# Editing an antibody Fv against a DUF1653 protein

The target is a DUF1653 domain-containing protein from a Chlamydiota bacterium.

Target sequence (residues cited without a prefix): MEALETDIPIGAIYRHYKGKEYKVLTVGRHSEDLTPYVVYQGLYYCESFGNYPIWVRPLELFLSSVVIDGQEVARFTLTHPPSSANE

Starting Fv (heavy chain H:, light chain L:, each numbered sequentially): VH: EVQLVESGGGLVQPGGSLRLSCAASEFTFSKYFMSWVRQAPGKGLEWVSVIYIGGYTYYADSVKGRFTISRDNSKNTLYLQMNSLRAEDTGVYYCARLNSLSFGYWGQGTLVTVSS VL: DIQMTQSPSSLSASVGDRVTITCQASQDIIENLNWYQQKPGKAPKLLIFDADTLHTGVPSRFSASGSGTDFTFTISSLQPEDIATYYCHQYSAHSATFGQGTRLEIK

Backbone model:
């Protein structure tokens, strides 16, 4: 198993390549297959899923990249590290 | 440009085994999920299996317990071990690299024929 | 499992026509839908990912939209090289589902 769960700073803010922002809340494992998942919260209003919706995705997919205009672009890009000490 | 080349297809009897390989080049193989997708003659696409960077694997119900996906990052090669083959496993098997949630790049496929 | 239903199953159109293909998911999949083109005898190619984002190198006459359960793929001006079967595809962490395909022919 890869040690990817230590590569994501809990509390950090990421921007999706389509522009919406998300805060990483925590990382856990799927209890049946042990796949690491990230729990993250949209920093936007959403009629369909409630404001500031909470999402869950395999950590490796959260950290994956797409190709846009011939360039490899992270699906989520770190924009703000977690606050120090008193977050 | 990304290159994926499948091999190992052929004619095999029901109940037999076959191992497919997919040689990858022109990208950092170890950084990507890899998948197999198959297509029976004259039919649509059917996802078979995926392997994550961390080695987690998932399978379509139709092949679970019979097929094993694996990878060797030192050889830039994806594998599919197919055991207990059935006639309905006949088709072209494509190696695909996932760009996150999509099959961004595909090989040309290798034909597997399961018949007596 | 999520079911993906494409309409129509086949379609004939003339060069220059606007072509529309739809895909319906059996449950809300947000924007987790991709579109592929498969020319006769060839491997599939990714055209559009995440409902509406063009993959690199794809001509601008291809576009798509939708969210939730209803998705639309459009060729704004059909070209002879667009003869192909088109597939929608929903992917999740542990499975993937393709639509049955839409075969497009030129009149």
């Amino acid at each position: 198993m890869e040690a990817l769960e230590t590569d994501i700073p809990i509390g950090a803010i990421y921007r999706h390549y389509k522009g919406k922002e998300y805060k990483v809340l925590t990382v856990g494992r799927h209890s049946e297959d042990l796949t690491p998942y990230v729990v993250y919260q949209g920093l936007y209003y959403c009629e369909s899923f409630g404001n500031y919706p909470i999402w869950v995705r395999p950590l490796e997919l959260f950290l994956s990249s797409v190709v846009i205009d011939g360039q490899e672009v992270a699906r989520f890009t770190l924009t703000h590290p977690p606050s120090s000490a008193n977050e | 440009e990304v290159q994926l080349v499948e091999s190992g297809g052929g004619l095999v009897q029901p109940g037999g085994s076959l191992r497919l390989s997919c040689a990858a080049s022109e990208f950092t193989f170890s950084k990507y999920f890899m998948s197999w997708v198959r297509q029976a003659p004259g039919k649509g696409l059917e996802w078979v299996s995926v392997i994550y960077i961390g080695g987690y694997t998932y399978y379509a119900d139709s092949v679970k317990g019979r097929f094993t996906i694996s990878r060797d990052n030192s050889k830039n090669t994806l594998y599919l071990q197919m055991n207990s083959l059935r006639a309905e496993d006949t088709g072209v098997y494509y190696c695909a690299r996932l760009n996150s949630l999509s099959f961004g790049y595909w090989g040309q496929g290798t034909l597997v024929t399961v018949s007596s | 499992d999520i079911q993906m239903t494409q309409s129509p199953s086949s379609l004939s159109a003339s060069v220059g026509d606007r072509v529309t293909i739809t895909c319906q998911a059996s449950q809300d999949i947000i924007e987790n839908l991709n579109w592929y083109q498969q020319k006769p005898g060839k491997a599939p190619k990714l055209l559009i990912f995440d409902a509406d984002t063009l993959h690199t190198g794809v001509p601008s006459r291809f576009s798509a939209s939708g969210s939730g359960t209803d998705f639309t793929f459009t060729i704004s001006s059909l070209q002879p090289e667009d003869i192909a079967t088109y597939y929608c595809h929903q992917y999740s962490a542990h499975s993937a589902t393709f639509g049955q395909g839409t075969r497009l022919e030129i009149k």

All structures and binding effects here are computed, and none has been tested experimentally.

## 1. H:p.Leu101Glu

H:Leu101, in CDR-H3, rests against the target's helical Leu61. Looking at its replacement by glutamate, the predicted binding verdict is favorable. H:Glu101 keeps that contact and adds a salt bridge to Arg57. Its methylenes probably do some of leucine's job while the carboxylate answers a nearby positive charge. This variant becomes the running best.

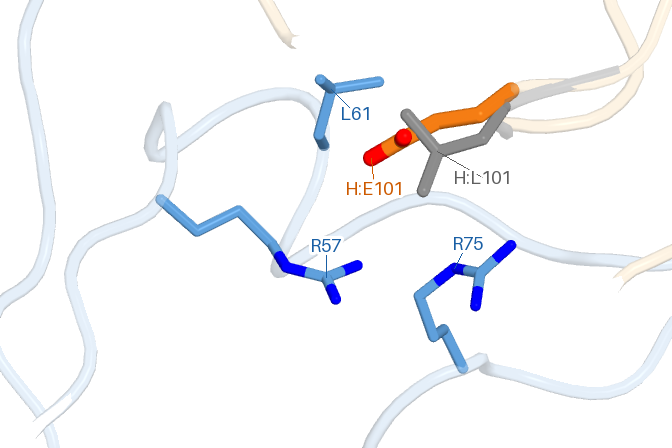
H:p.Leu101Glu, with the old side chain gray, the new one orange, and target Arg57, Leu61 and Arg75 blue. Only one of the repeated predictions is pictured each time, with dashes for its possible hydrogen bonds; the text counts only contacts that most of the models share.

## 2. H:p.Ser100Thr

Next door, H:Ser100 hydrogen-bonds to Ser64 and Arg75. In the presence of threonine, predicted binding appears greatly diminished. No reliable pose emerges, so there are no new contacts to read. Threonine retains a hydroxyl, which suggests that its extra methyl does not fit. Serine stays.

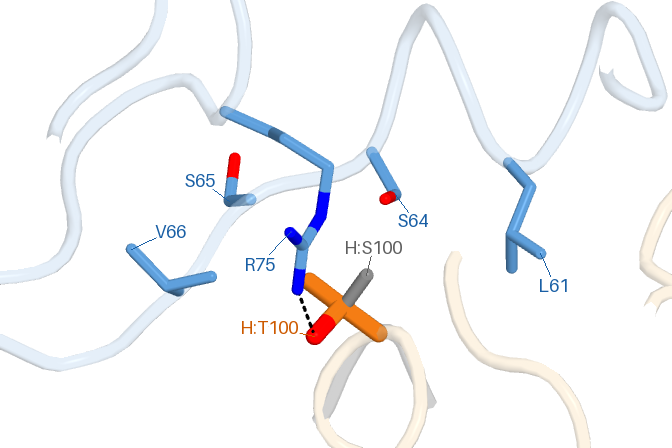
H:p.Ser100Thr beside target Leu61, Ser64, Ser65, Val66 and Arg75.

## 3. L:p.Ala93Pro

L:Ala93, in CDR-L3, lies against Pro58. After the edit to proline, the binder is expected to gain affinity over the running best. The Pro58 contact persists, while elsewhere H:Asn99 engages Val66 and the Val67 backbone, and L:Thr53 meets Tyr17. Proline's restricted backbone may hold the loop in a shape that seats the Fv better. The edit is carried forward.

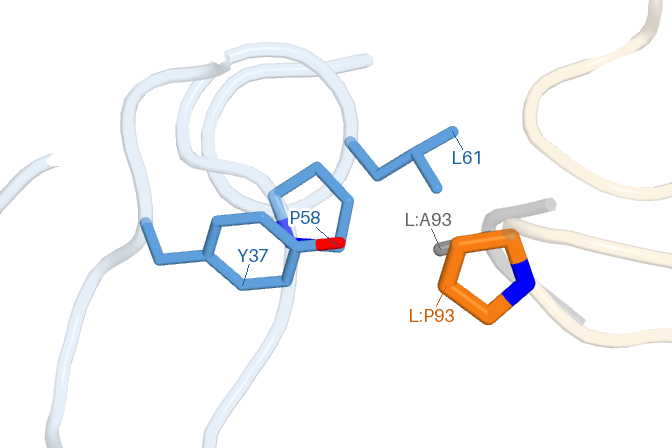
L:p.Ala93Pro beside target Tyr37, Pro58 and Leu61.

## 4. H:p.Gly54Leu, L:p.Tyr91Phe and L:p.His94Lys

In CDR-H2, H:Gly54 hydrogen-bonds to Glu60 through its backbone. In CDR-L3, L:Tyr91 grazes Arg75 and L:His94 hydrogen-bonds to Tyr37. Where all three edits are made, modeled affinity climbs.

H:Leu54 keeps the backbone bond and leans on Glu60, L:Phe91 meets Leu61, and L:Lys94 forms a salt bridge with Asp33. Added nonpolar contact and charge pairing could both help, but no single edit can take the credit. All three join the running best.

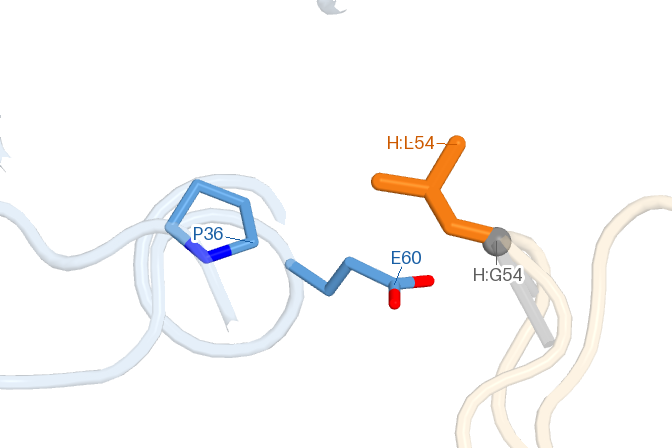
H:p.Gly54Leu beside target Pro36 and Glu60.

## 5. H:p.Gly104Ala

H:Gly104, in CDR-H3, has no persistent contact with the target. Relative to the running best, the alanine variant is predicted to bind about the same. Alanine does not engage the target either, and the shifts elsewhere, including a lost salt bridge between H:Glu101 and Arg75, seem to have little net effect. Glycine is retained.

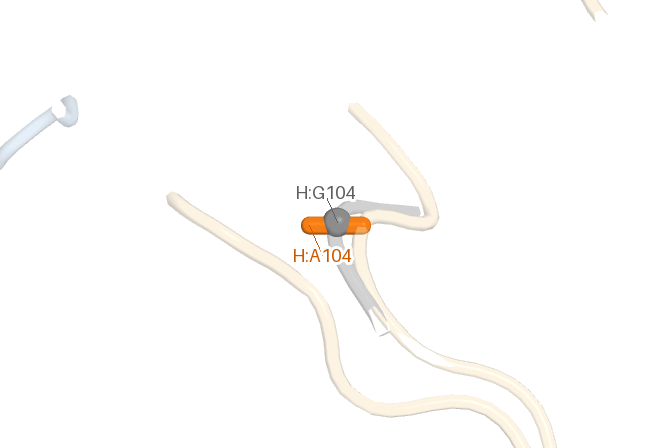
H:p.Gly104Ala, with no target residue near enough to draw.

## 6. L:p.Ile30Leu

L:Ile30, in CDR-L1, sits against the target's Phe49 and Trp55. Leucine leaves the Fv an equally good binder in the prediction. It touches the same rings, suggesting that this aromatic patch cares little where an aliphatic side chain branches. Isoleucine stays.

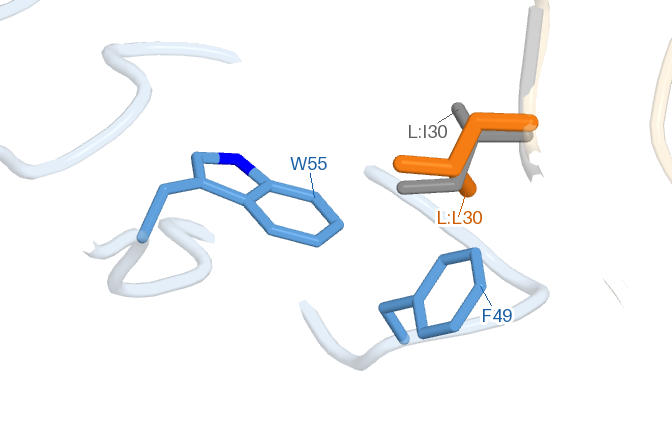
L:p.Ile30Leu beside target Phe49 and Trp55.

## 7. H:p.Asn99Tyr

In the running best, H:Asn99 of CDR-H3 only brushes Ser65 and Val67. Looking at tyrosine here, the computed verdict is strongly unfavorable. The ring settles on Val67, but L:Thr56 loses its contact there, H:Tyr32 stops packing against Glu72, and H:Glu101 loses its salt bridge to Arg75. The added bulk may unsettle the surrounding interface, and the edit is dropped.

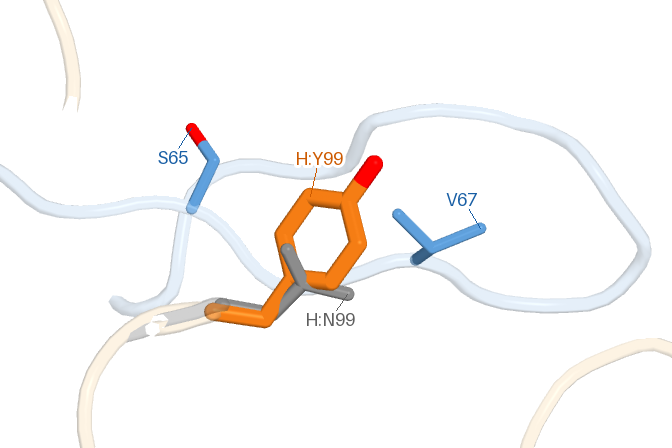
H:p.Asn99Tyr beside target Ser65 and Val67.

## 8. L:p.Ile30Val

This edit shortens L:Ile30 where it meets the target's Phe49 and Trp55. In the presence of valine, modeled binding appears essentially unaffected. Valine still reaches both rings, so the missing carbon seems dispensable. The running best is unchanged.

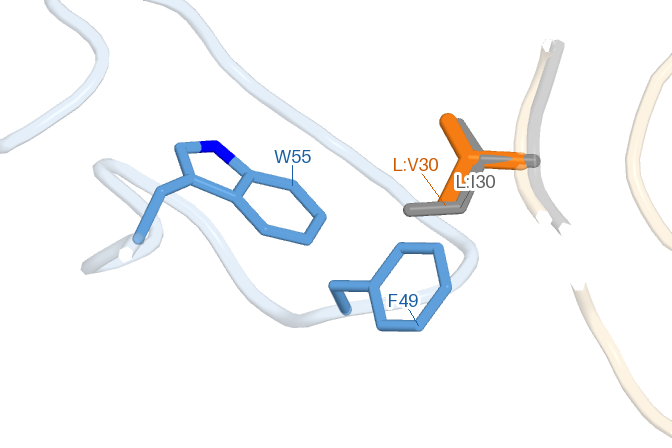
L:p.Ile30Val beside target Phe49 and Trp55.

## 9. H:p.Tyr56Asn

H:Tyr56, in CDR-H2, lies across Leu34, Thr35 and Pro36 and hydrogen-bonds to the Leu34 backbone. After the edit to asparagine, predicted affinity is roughly at parity with the running best. A hydrogen bond to Thr35 replaces those contacts. Either it compensates, or the ring contributes less than its footprint suggests. Tyrosine is kept.

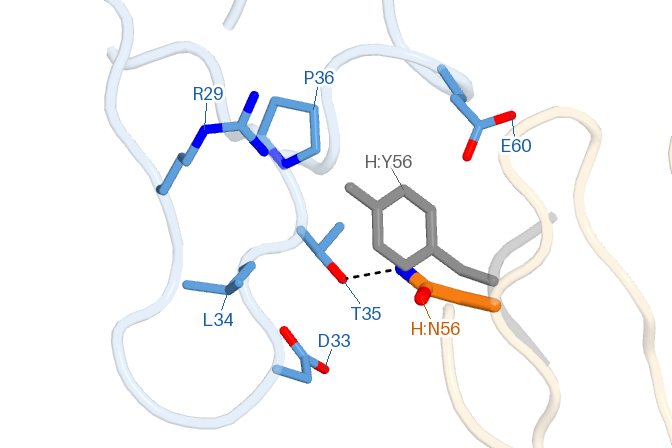
H:p.Tyr56Asn near target Asp33, Leu34, Thr35 and Pro36.

## 10. L:p.Thr53Arg

L:Thr53, in CDR-L2, touches Tyr17 and hydrogen-bonds to it. Where arginine is substituted, computed affinity is about preserved. L:Arg53 lies along Tyr17 and Lys18, but gives up the hydrogen bond and brings its positive charge close to the lysine's. Gains and costs plausibly cancel, and threonine stays.

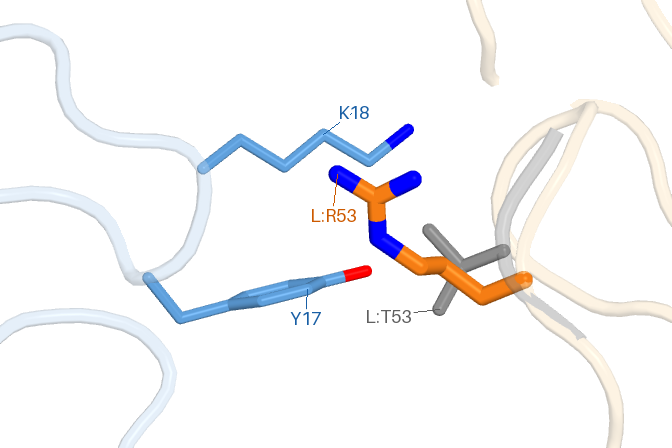
L:p.Thr53Arg beside target Tyr17 and Lys18.

## 11. H:p.Ser100Gly

H:Ser100 bonds to Ser64 and Arg75 through its hydroxyl, and to Ser65 backbone to backbone. Glycine leaves the Fv a weaker predicted binder. Of those bonds, only the backbone one survives. The hydroxyl therefore seems to matter, although extra loop flexibility could also contribute. Serine is retained.

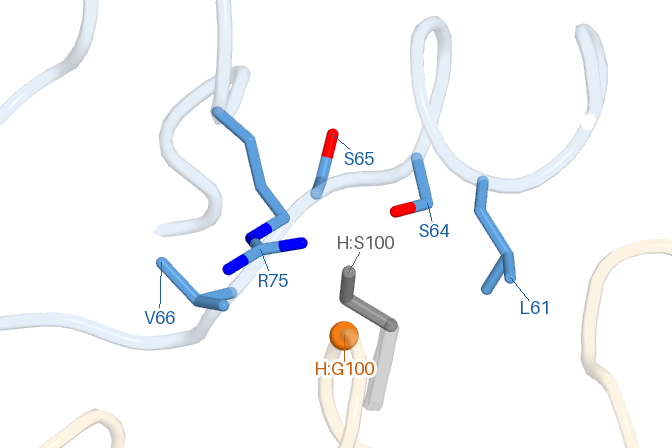
H:p.Ser100Gly beside target Leu61, Ser64, Ser65, Val66 and Arg75.

## 12. H:p.Leu54Gly, H:p.Glu101Leu and L:p.Phe91Leu

In the running best, H:Leu54 contacts Glu60, H:Glu101 pairs with Arg57 and Arg75, and L:Phe91 touches Leu61. Relative to that design, this variant is expected to bind far worse.

H:Gly54 keeps only its backbone bond, H:Leu101 touches Leu61 and Arg75 without any charge pairing, and L:Leu91 makes no lasting contact. Each position gives something up, so the blame cannot be apportioned. None of the edits is kept.

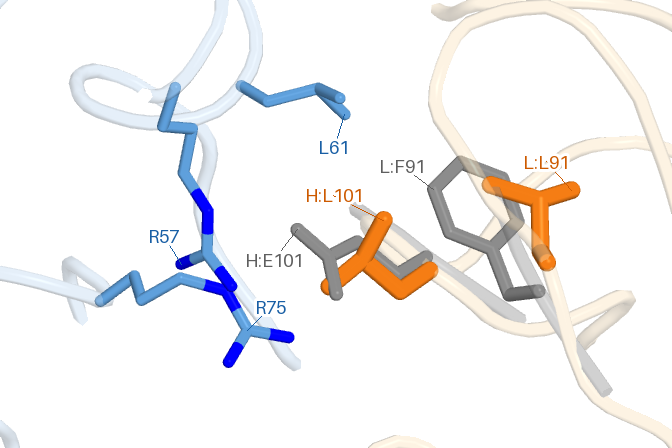
H:p.Glu101Leu and L:p.Phe91Leu beside target Arg57, Leu61 and Arg75.

## 13. H:p.Phe33Tyr, H:p.Glu101Met and L:p.Phe49Leu

H:Phe33, in CDR-H1, covers Glu60, Leu61 and Ser64. H:Glu101 bridges the target arginines, and the framework residue L:Phe49 rests on Val66. Looking at these edits together, the predicted verdict is strongly unfavorable.

The complex is too uncertain for its contacts to explain why. Methionine cannot form salt bridges, but the added hydroxyl on H:Tyr33 or the loss of the L:Phe49 ring could also be costly. The variant is set aside.

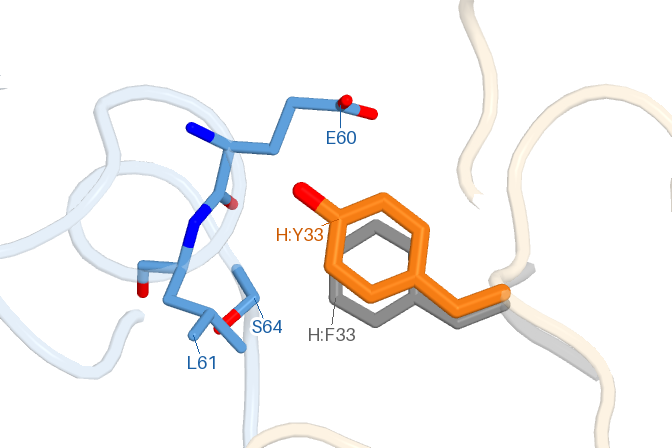
H:p.Phe33Tyr, overlaid on the earlier design's pose, beside target Glu60, Leu61 and Ser64.

## 14. L:p.Pro93Glu

L:Pro93 now nestles against Pro58 and Leu61. In the presence of glutamate, modeled binding appears sharply diminished. L:Glu93 keeps only Pro58, and H:Tyr52 also loses touch with Leu61. A flexible, charged residue probably suits this nonpolar patch poorly, and it lacks proline's backbone restraint. Proline stays.

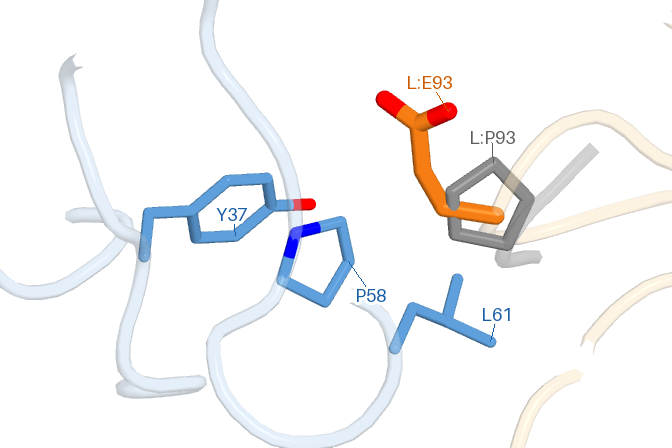
L:p.Pro93Glu beside target Tyr37, Pro58 and Leu61.

## 15. H:p.Leu54Arg, H:p.Glu101Leu and L:p.Ile30Leu

H:Leu54 sits on Glu60, H:Glu101 pairs with Arg57 and Arg75, and L:Ile30 touches the target's Phe49 and Trp55. After these edits, the binder shows a large predicted loss in affinity.

H:Arg54 holds on to Glu60 and adds a salt bridge to Asp7, L:Leu30 keeps its aromatic partners, and H:Leu101 forfeits the arginine pairing. Variants 1 and 6 make the lost glutamate a likelier cause than L:Leu30, but H:Arg54 is untested alone. The running best stands.

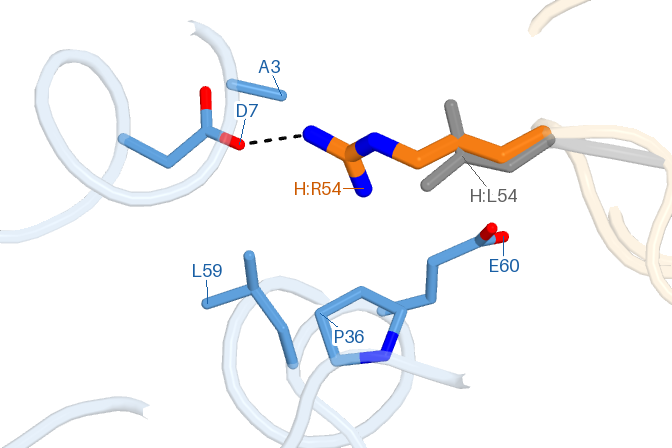
H:p.Leu54Arg beside target Ala3, Asp7, Pro36, Leu59 and Glu60.

## 16. H:p.Ser100Asp

This edit puts a carboxylate where the H:Ser100 hydroxyl meets Ser64 and Arg75. Where it is made, predicted affinity slips a long way.

H:Asp100 forms salt bridges with Arg57 and Arg75, hydrogen-bonds to Ser64 and presses against Val66. However, the backbone bond to Ser65 disappears, and H:Glu101 no longer packs against Arg75. Aspartate may crowd a tight site and compete with the neighboring acid, outweighing its new salt bridges. Serine stays.

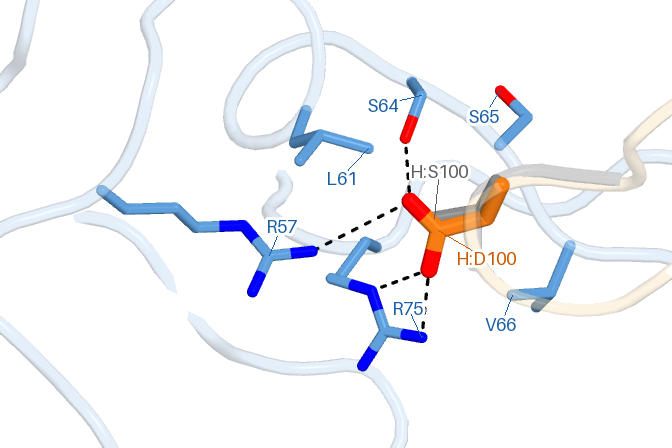
H:p.Ser100Asp among target Arg57, Ser64, Ser65, Val66 and Arg75.

## 17. H:p.Glu101Gly

H:Glu101 lies along Arg75 and pairs with both it and Arg57. Glycine leaves the Fv a much weaker binder in the prediction. The position loses all steady contact with the target, and a new backbone bond from H:Ser100 to Arg75 apparently cannot compensate. Together with variant 1, this suggests that both charge and side-chain packing matter here. Glutamate is retained.

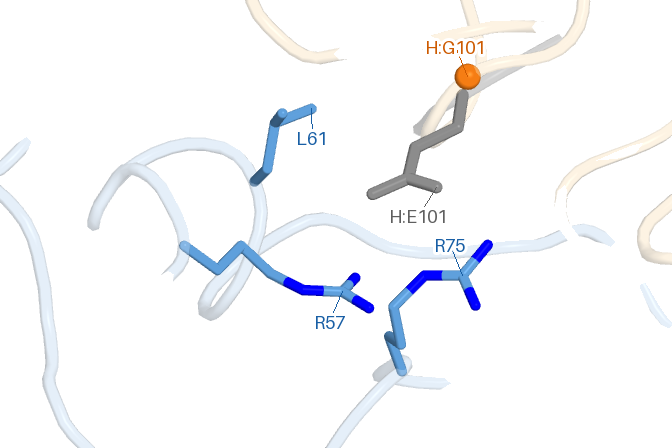
H:p.Glu101Gly beside target Arg57, Leu61 and Arg75.

## The final design and what the target wants

The overall best is variant 4, predicted to bind far better than the start, with a confidently modeled interface. It carries H:p.Gly54Leu, H:p.Leu101Glu, L:p.Tyr91Phe, L:p.Ala93Pro and L:p.His94Lys.

Final Fv: VH: EVQLVESGGGLVQPGGSLRLSCAASEFTFSKYFMSWVRQAPGKGLEWVSVIYILGYTYYADSVKGRFTISRDNSKNTLYLQMNSLRAEDTGVYYCARLNSESFGYWGQGTLVTVSS VL: DIQMTQSPSSLSASVGDRVTITCQASQDIIENLNWYQQKPGKAPKLLIFDADTLHTGVPSRFSASGSGTDFTFTISSLQPEDIATYYCHQFSPKSATFGQGTRLEIK

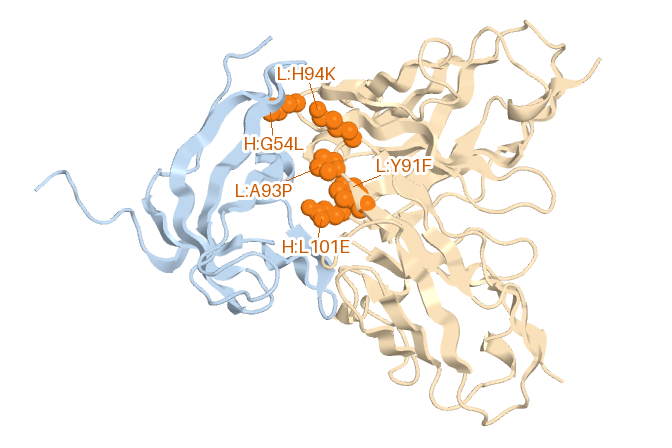
The final complex, with the target pale blue, the binder pale orange, and side chains that differ from the start as orange spheres.

The predictions most clearly favor a pair in CDR-H3: a small hydroxyl at H:Ser100 for Ser64 and Arg75, and an acid at H:Glu101 for Arg57 and Arg75. They also favor rigid, nonpolar L:Pro93 against Pro58 and Leu61. Nonpolar H:Leu54 and L:Phe91, with basic L:Lys94 facing Asp33, are supported only as a set.

There is more latitude at L:Ile30, where leucine and valine serve about equally, and H:Tyr56, L:Thr53 and H:Gly104 each tolerate the replacement tried. The acids L:Glu31, L:Asp50 and L:Asp52 pair with Lys18 or Arg75 in the model, but their importance is untested.

The predictions argue against enlarging or removing the H:Ser100 side chain, giving up the acid at H:Glu101, putting a bulky ring at H:Asn99, or placing an acid at L:Pro93. They favor new contacts that leave this core undisturbed.